# Mutating a minibinder against an Fe/B12 periplasmic-binding domain-containing protein

Target, an Fe/B12 periplasmic-binding domain-containing protein: MPAHRLPLSLATVLGLAGAALADPITLTDQAGRTVTLPKAAERIASIPIPMASTIIAMDGGTGKLVGMNPTAKSAIVEGVLGKIFPEAKDIPSDITAPNFIPNVEELAATNPELVIQWADYGADLVDPISNAGLNVALISYGTEEKTRYYHEMVATAMGKPERAAAINGWRDTVAKEMAEKAKAIAPDKRPKVLYLGRAMENLTASGNKGNYNAWYIDLVGGVNASASVEGNGTTISPEQIAEWNPDVILLNSFEAKLGIDRIYSDPILSLTKAAQEKKVYKLPLGGYRWDPPSQESPLTWMWLANLLHPDVFHYDLRAEMKKAYKALYNYDLGDDDIDGILWTQMQGDATNYAQFKAK

Starting binder: DDEFSEEELELVEEIFFMDDEQTEQVMRVFIRLAAINKKLGKRLLKFYENIPPDEIEELLDALFEALDDDGDDDEIAAIFDRFE

All structures were computed, and every effect on binding came from comparing predicted interfaces rather than from measurement.

## Helix 2 and the loop before it

In the first round, the R28K mutant was predicted to bind the target about as well as the starting design. On binder helix 2, R28 had packed against target Y121 and hydrogen-bonded to the backbone of target D120. Lysine kept the packing without the hydrogen bond, which suggested that this bond mattered little. The starting sequence remained the working design.

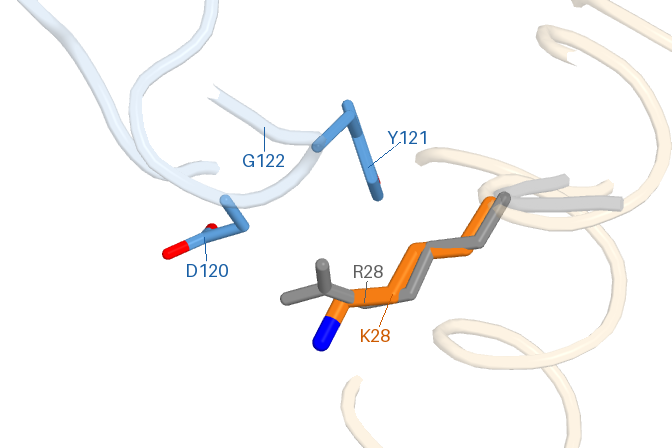
R28K beside target D120, Y121 and G122, with the old side chain in gray, the new one in orange and target residues in blue. The close-ups each come from a single predicted structure, whose polar contacts are dashed; the text counts only contacts that most of the models share.

When introduced together, M18N and I31M severely impaired predicted binding. Binder loop residue M18 had rested on target N232, while I31 on helix 2 lay against target I101, Y121 and L125. The mutant could not be placed reliably on the target, so there were no new contacts to explain the loss or single out either mutation. Both were discarded.

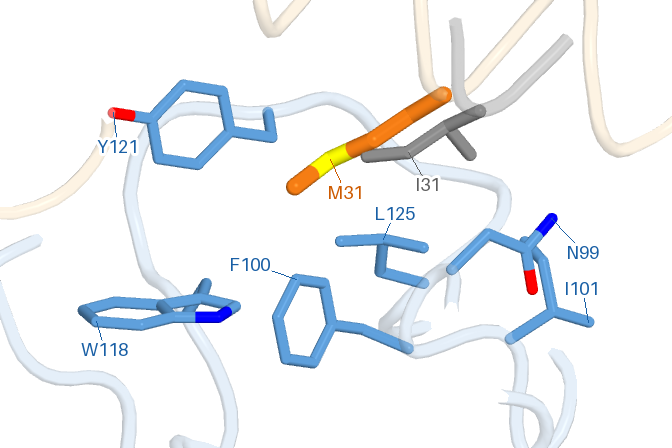
I31M near target N99, F100, I101, W118, Y121 and L125.

## Helices 1 and 3

The F16I variant came next, and in the model it bound the target far better. On binder helix 1, F16 had touched target F100, W118 and Y121. Isoleucine retained these neighbors and added target I49, while binder M27 gained contact with target F100. The smaller, branched side chain probably fitted among the aromatic rings more comfortably than another ring did. F16I entered the working design.

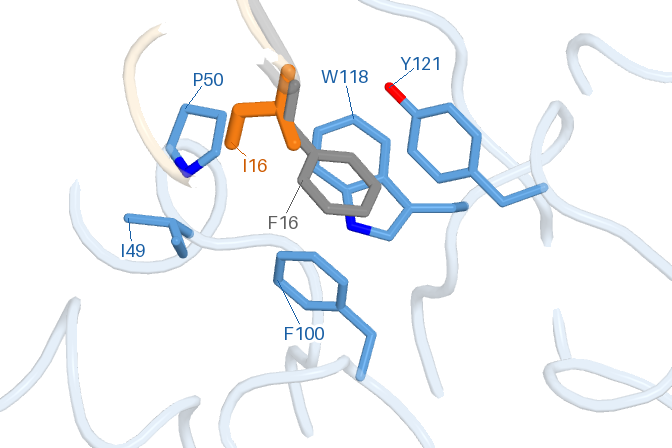
F16I among target I49, P50, F100, W118 and Y121.

Placed in the working design, V12A and Y48T appeared strongly unfavorable to predicted binding. V12 on helix 1 had packed against target F100, whereas Y48 on helix 3 only grazed target N232 and G233. No dependable bound structure emerged. Shrinking these side chains may have removed useful packing or weakened the binder's own fold, and neither mutation was kept.

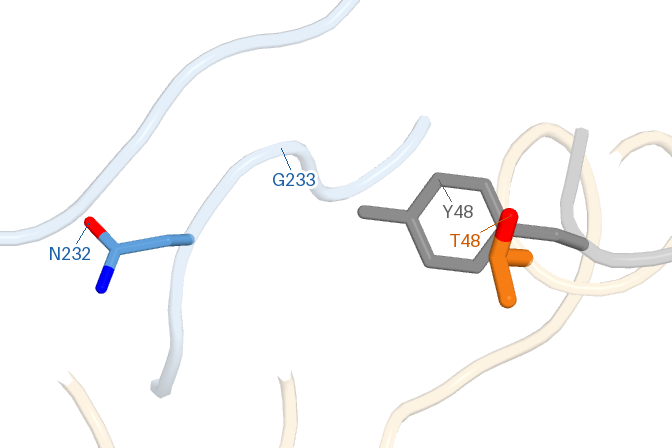
Y48T beside target N232 and G233.

With F17D and E49P applied, computed binding fell steeply. F17 on helix 1 had nestled among target Y212, N213, F254, D291, P292 and P293. E49 on helix 3 had formed a salt bridge with target R198 and backbone hydrogen bonds to target N202 and T235. The mutant's position on the target was again uncertain. Aspartate plausibly suited a largely nonpolar pocket poorly, and proline could have distorted the helix as well as removing the charge. The pair was dropped.

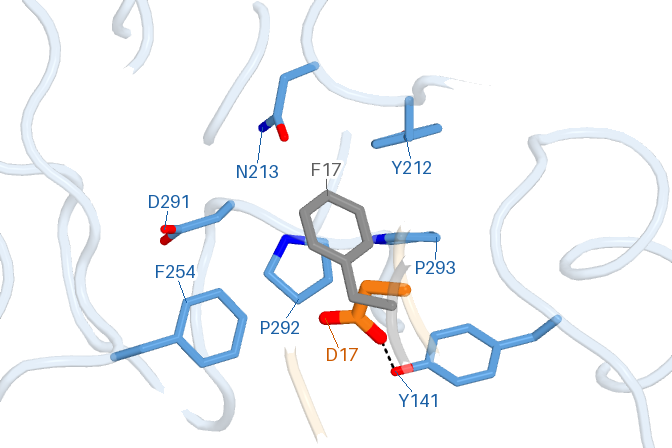
F17D among target Y141, Y212, N213, F254, D291, P292 and P293.

The E7D/E10A mutant was expected to bind more avidly than the working design. Near the start of helix 1, E7 had made a salt bridge with target K257; D7 instead hydrogen-bonded through its backbone to target R198. A10 kept the packing that E10 had made on target F254, but gave up contact with target E255 and a hydrogen bond to the backbone of A256. Removing a negative charge beside E255 may have helped, although the mutations were not tested separately. Both were carried forward.

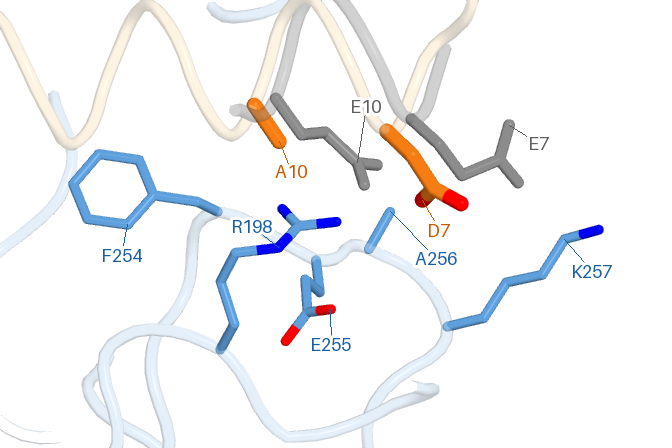
E7D and E10A near target R198, F254, E255, A256 and K257.

## Helix 4

Introducing I56R improved predicted binding. I56 on binder helix 4 had made no consistent contact with the target, but arginine reached the backbone of target N232 and G233 and formed hydrogen bonds there. Its length and hydrogen-bond donors likely suited the exposed carbonyls of that loop. Elsewhere, binder F17 gained packing on target Y195, and binder M18 on target N211. I56R joined the working design.

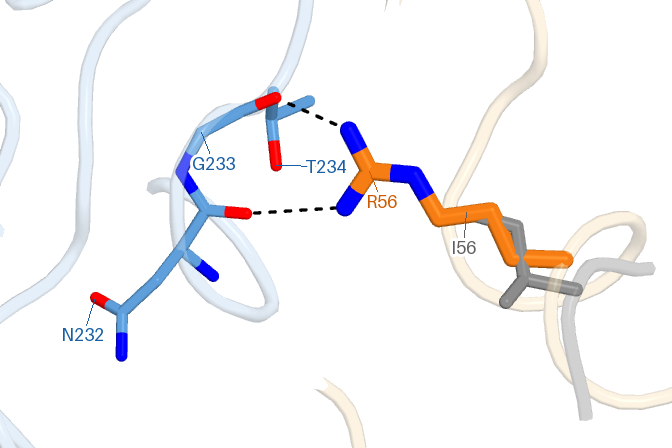
I56R beside target N232, G233 and T234.

## Helix 1, the loop and helix 2

As for the V12L/M27G variant, it was modelled as binding worse. L12 on helix 1 kept the contact of V12 with target F100 and also reached N99. On helix 2, M27 had covered target F100 and Y121, whereas glycine hardly met Y121. Binder F4 also lost contact with target P98, and binder I16 with target I49. Lost nonpolar packing and glycine's poor helix propensity may have outweighed anything leucine added. The working design was unchanged.

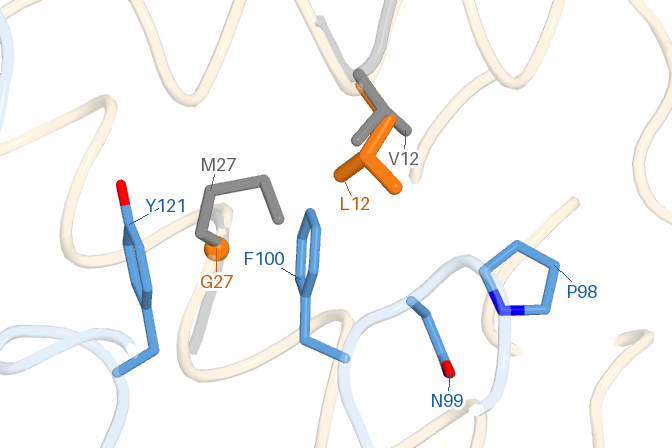
V12L and M27G near target P98, N99, F100 and Y121.

E14M and F17T, both on helix 1, seemed highly unfavorable to binding in the prediction. M14 kept the contact of E14 with target G197 and added F254. T17 still touched target Y141 and P292, but lacked the packing of F17 on target Y195, Y212, N213 and F254. An underfilled pocket was the likelier cause, although methionine's share could not be separated. Neither mutation was retained.

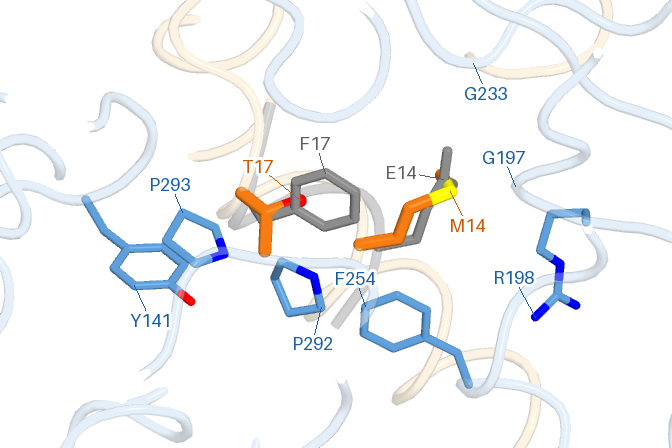
E14M and F17T near target Y141, G197, R198, G233, F254, P292 and P293.

When M18Q and I31V were applied, predicted binding went down sharply. In the binder loop, Q18 stayed on target N232 but lost the contact of M18 with N211. On helix 2, V31 kept target I101 and L125, while losing the packing of I31 on target N99 and Y121 and its backbone hydrogen bond to N99. As with M18N/I31M, changing both positions was costly, suggesting that at least one needed a close fit. The pair was set aside.

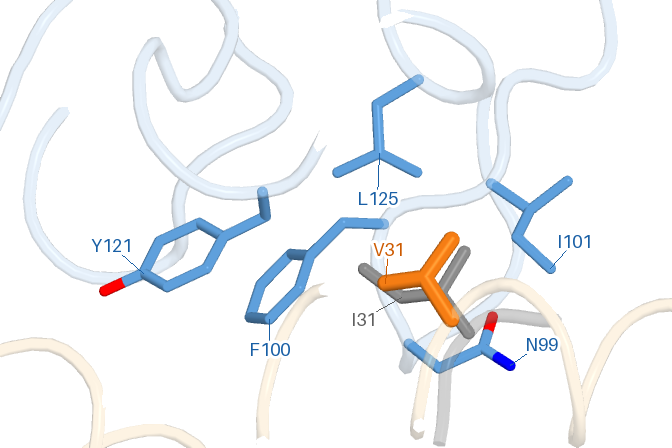
I31V near target N99, F100, I101, Y121 and L125.

The L11D/E13W mutant was predicted to bind far less avidly than the working design. On helix 1, D11 kept the contact of L11 with target R198 and added a salt bridge. W13 spread onto target P50, Y141 and P292, but sacrificed the salt bridge of E13 with target R289 and its hydrogen bond to target Y288. Binder I16 and F17 also lost packing on target I49 and Y195, respectively. The bulky ring may have disturbed its neighbors while leaving polar groups unpaired. Neither mutation was adopted.

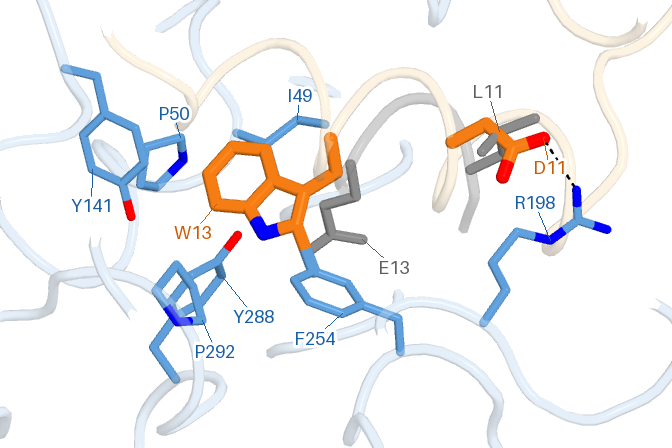
L11D and E13W near target I49, P50, Y141, R198, F254, Y288 and P292.

Introduced into the working design, F17E and I31N greatly impaired computed binding. E17 on helix 1 retained target Y141, F254 and P292, but not Y195, Y212 or N213. On helix 2, N31 touched only target L125, leaving N99, I101 and Y121. Both mutations put polar groups against largely nonpolar surfaces, where shedding water was probably poorly repaid. Both were discarded.

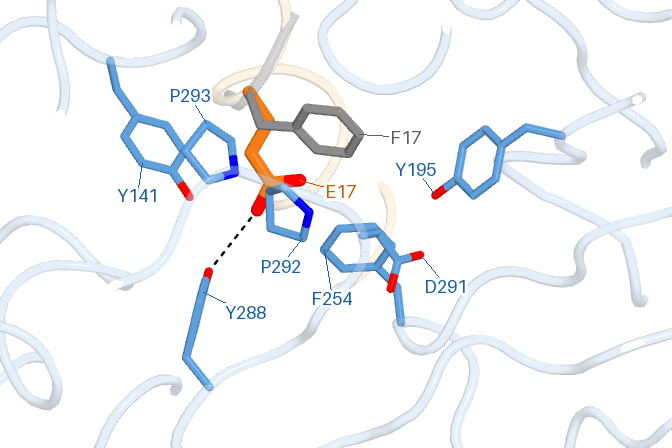
F17E among target Y141, Y195, F254, Y288, D291, P292 and P293.

The F17I/M27V variant, in turn, was predicted to bind worse. I17 on helix 1 packed on target Y141, F254 and P292 but fell short of Y195, Y212 and N213. V27 on helix 2 kept target Y121 and lost F100. The decline was milder than in the other rounds that replaced F17, consistent with nonpolar character helping there, although the accompanying mutations differed. The working design stayed as it was.

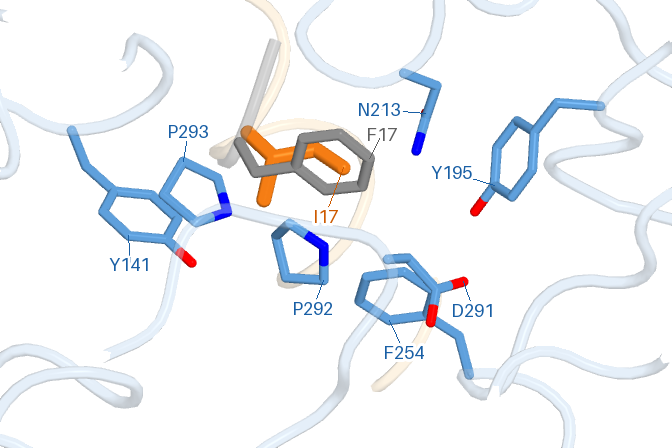
F17I among target Y141, Y195, N213, F254, D291, P292 and P293.

## What this target wants from a binder

The best design combined E7D, E10A, F16I and I56R. It had a confidently modelled interface and was predicted to bind far better than the starting design.

Final binder: DDEFSEDELALVEEIIFMDDEQTEQVMRVFIRLAAINKKLGKRLLKFYENIPPDEREELLDALFEALDDDGDDDEIAAIFDRFE

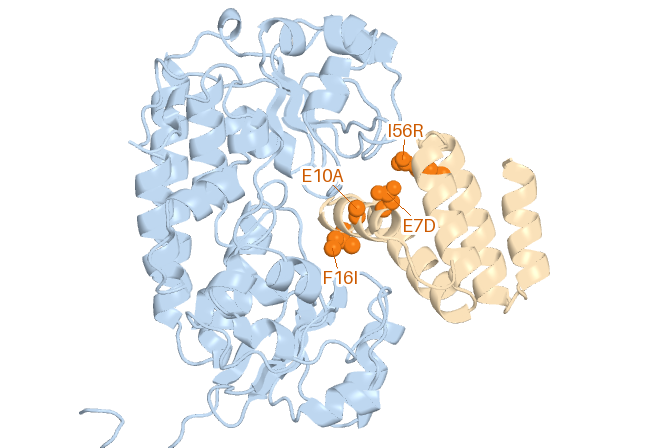
The final complex, with the target in pale blue, the binder in pale orange and the side chains that differ from the start as orange spheres.

The predictions favored nonpolar side chains matched to each site. The clearest case was isoleucine rather than phenylalanine at binder position 16, against target I49, F100 and W118. They also appeared to favor a large aromatic at 17, in the pocket lined by target Y141, Y195, Y212, F254 and P292. Methionine at 18 and 27 and isoleucine at 31 were worth keeping too, although these positions and 17 were only ever changed alongside another.

Among polar contacts, the predictions favored arginine at 56, reaching the target backbone at N232 and G233, and the combination of D7 with a small A10 near target E255. Acidic binder residues E13, D19 and E49 paired with target R289, K146 and R198 in the final model, though D19 was never varied. Position 28 tolerated either arginine or lysine.

The changes to avoid, on this paired evidence, were smaller or polar residues at 17 and 31, shorter side chains at 27, tryptophan at 13 and proline at 49. A new salt bridge or broader packing did not ensure better predicted binding when established contacts were lost along the way.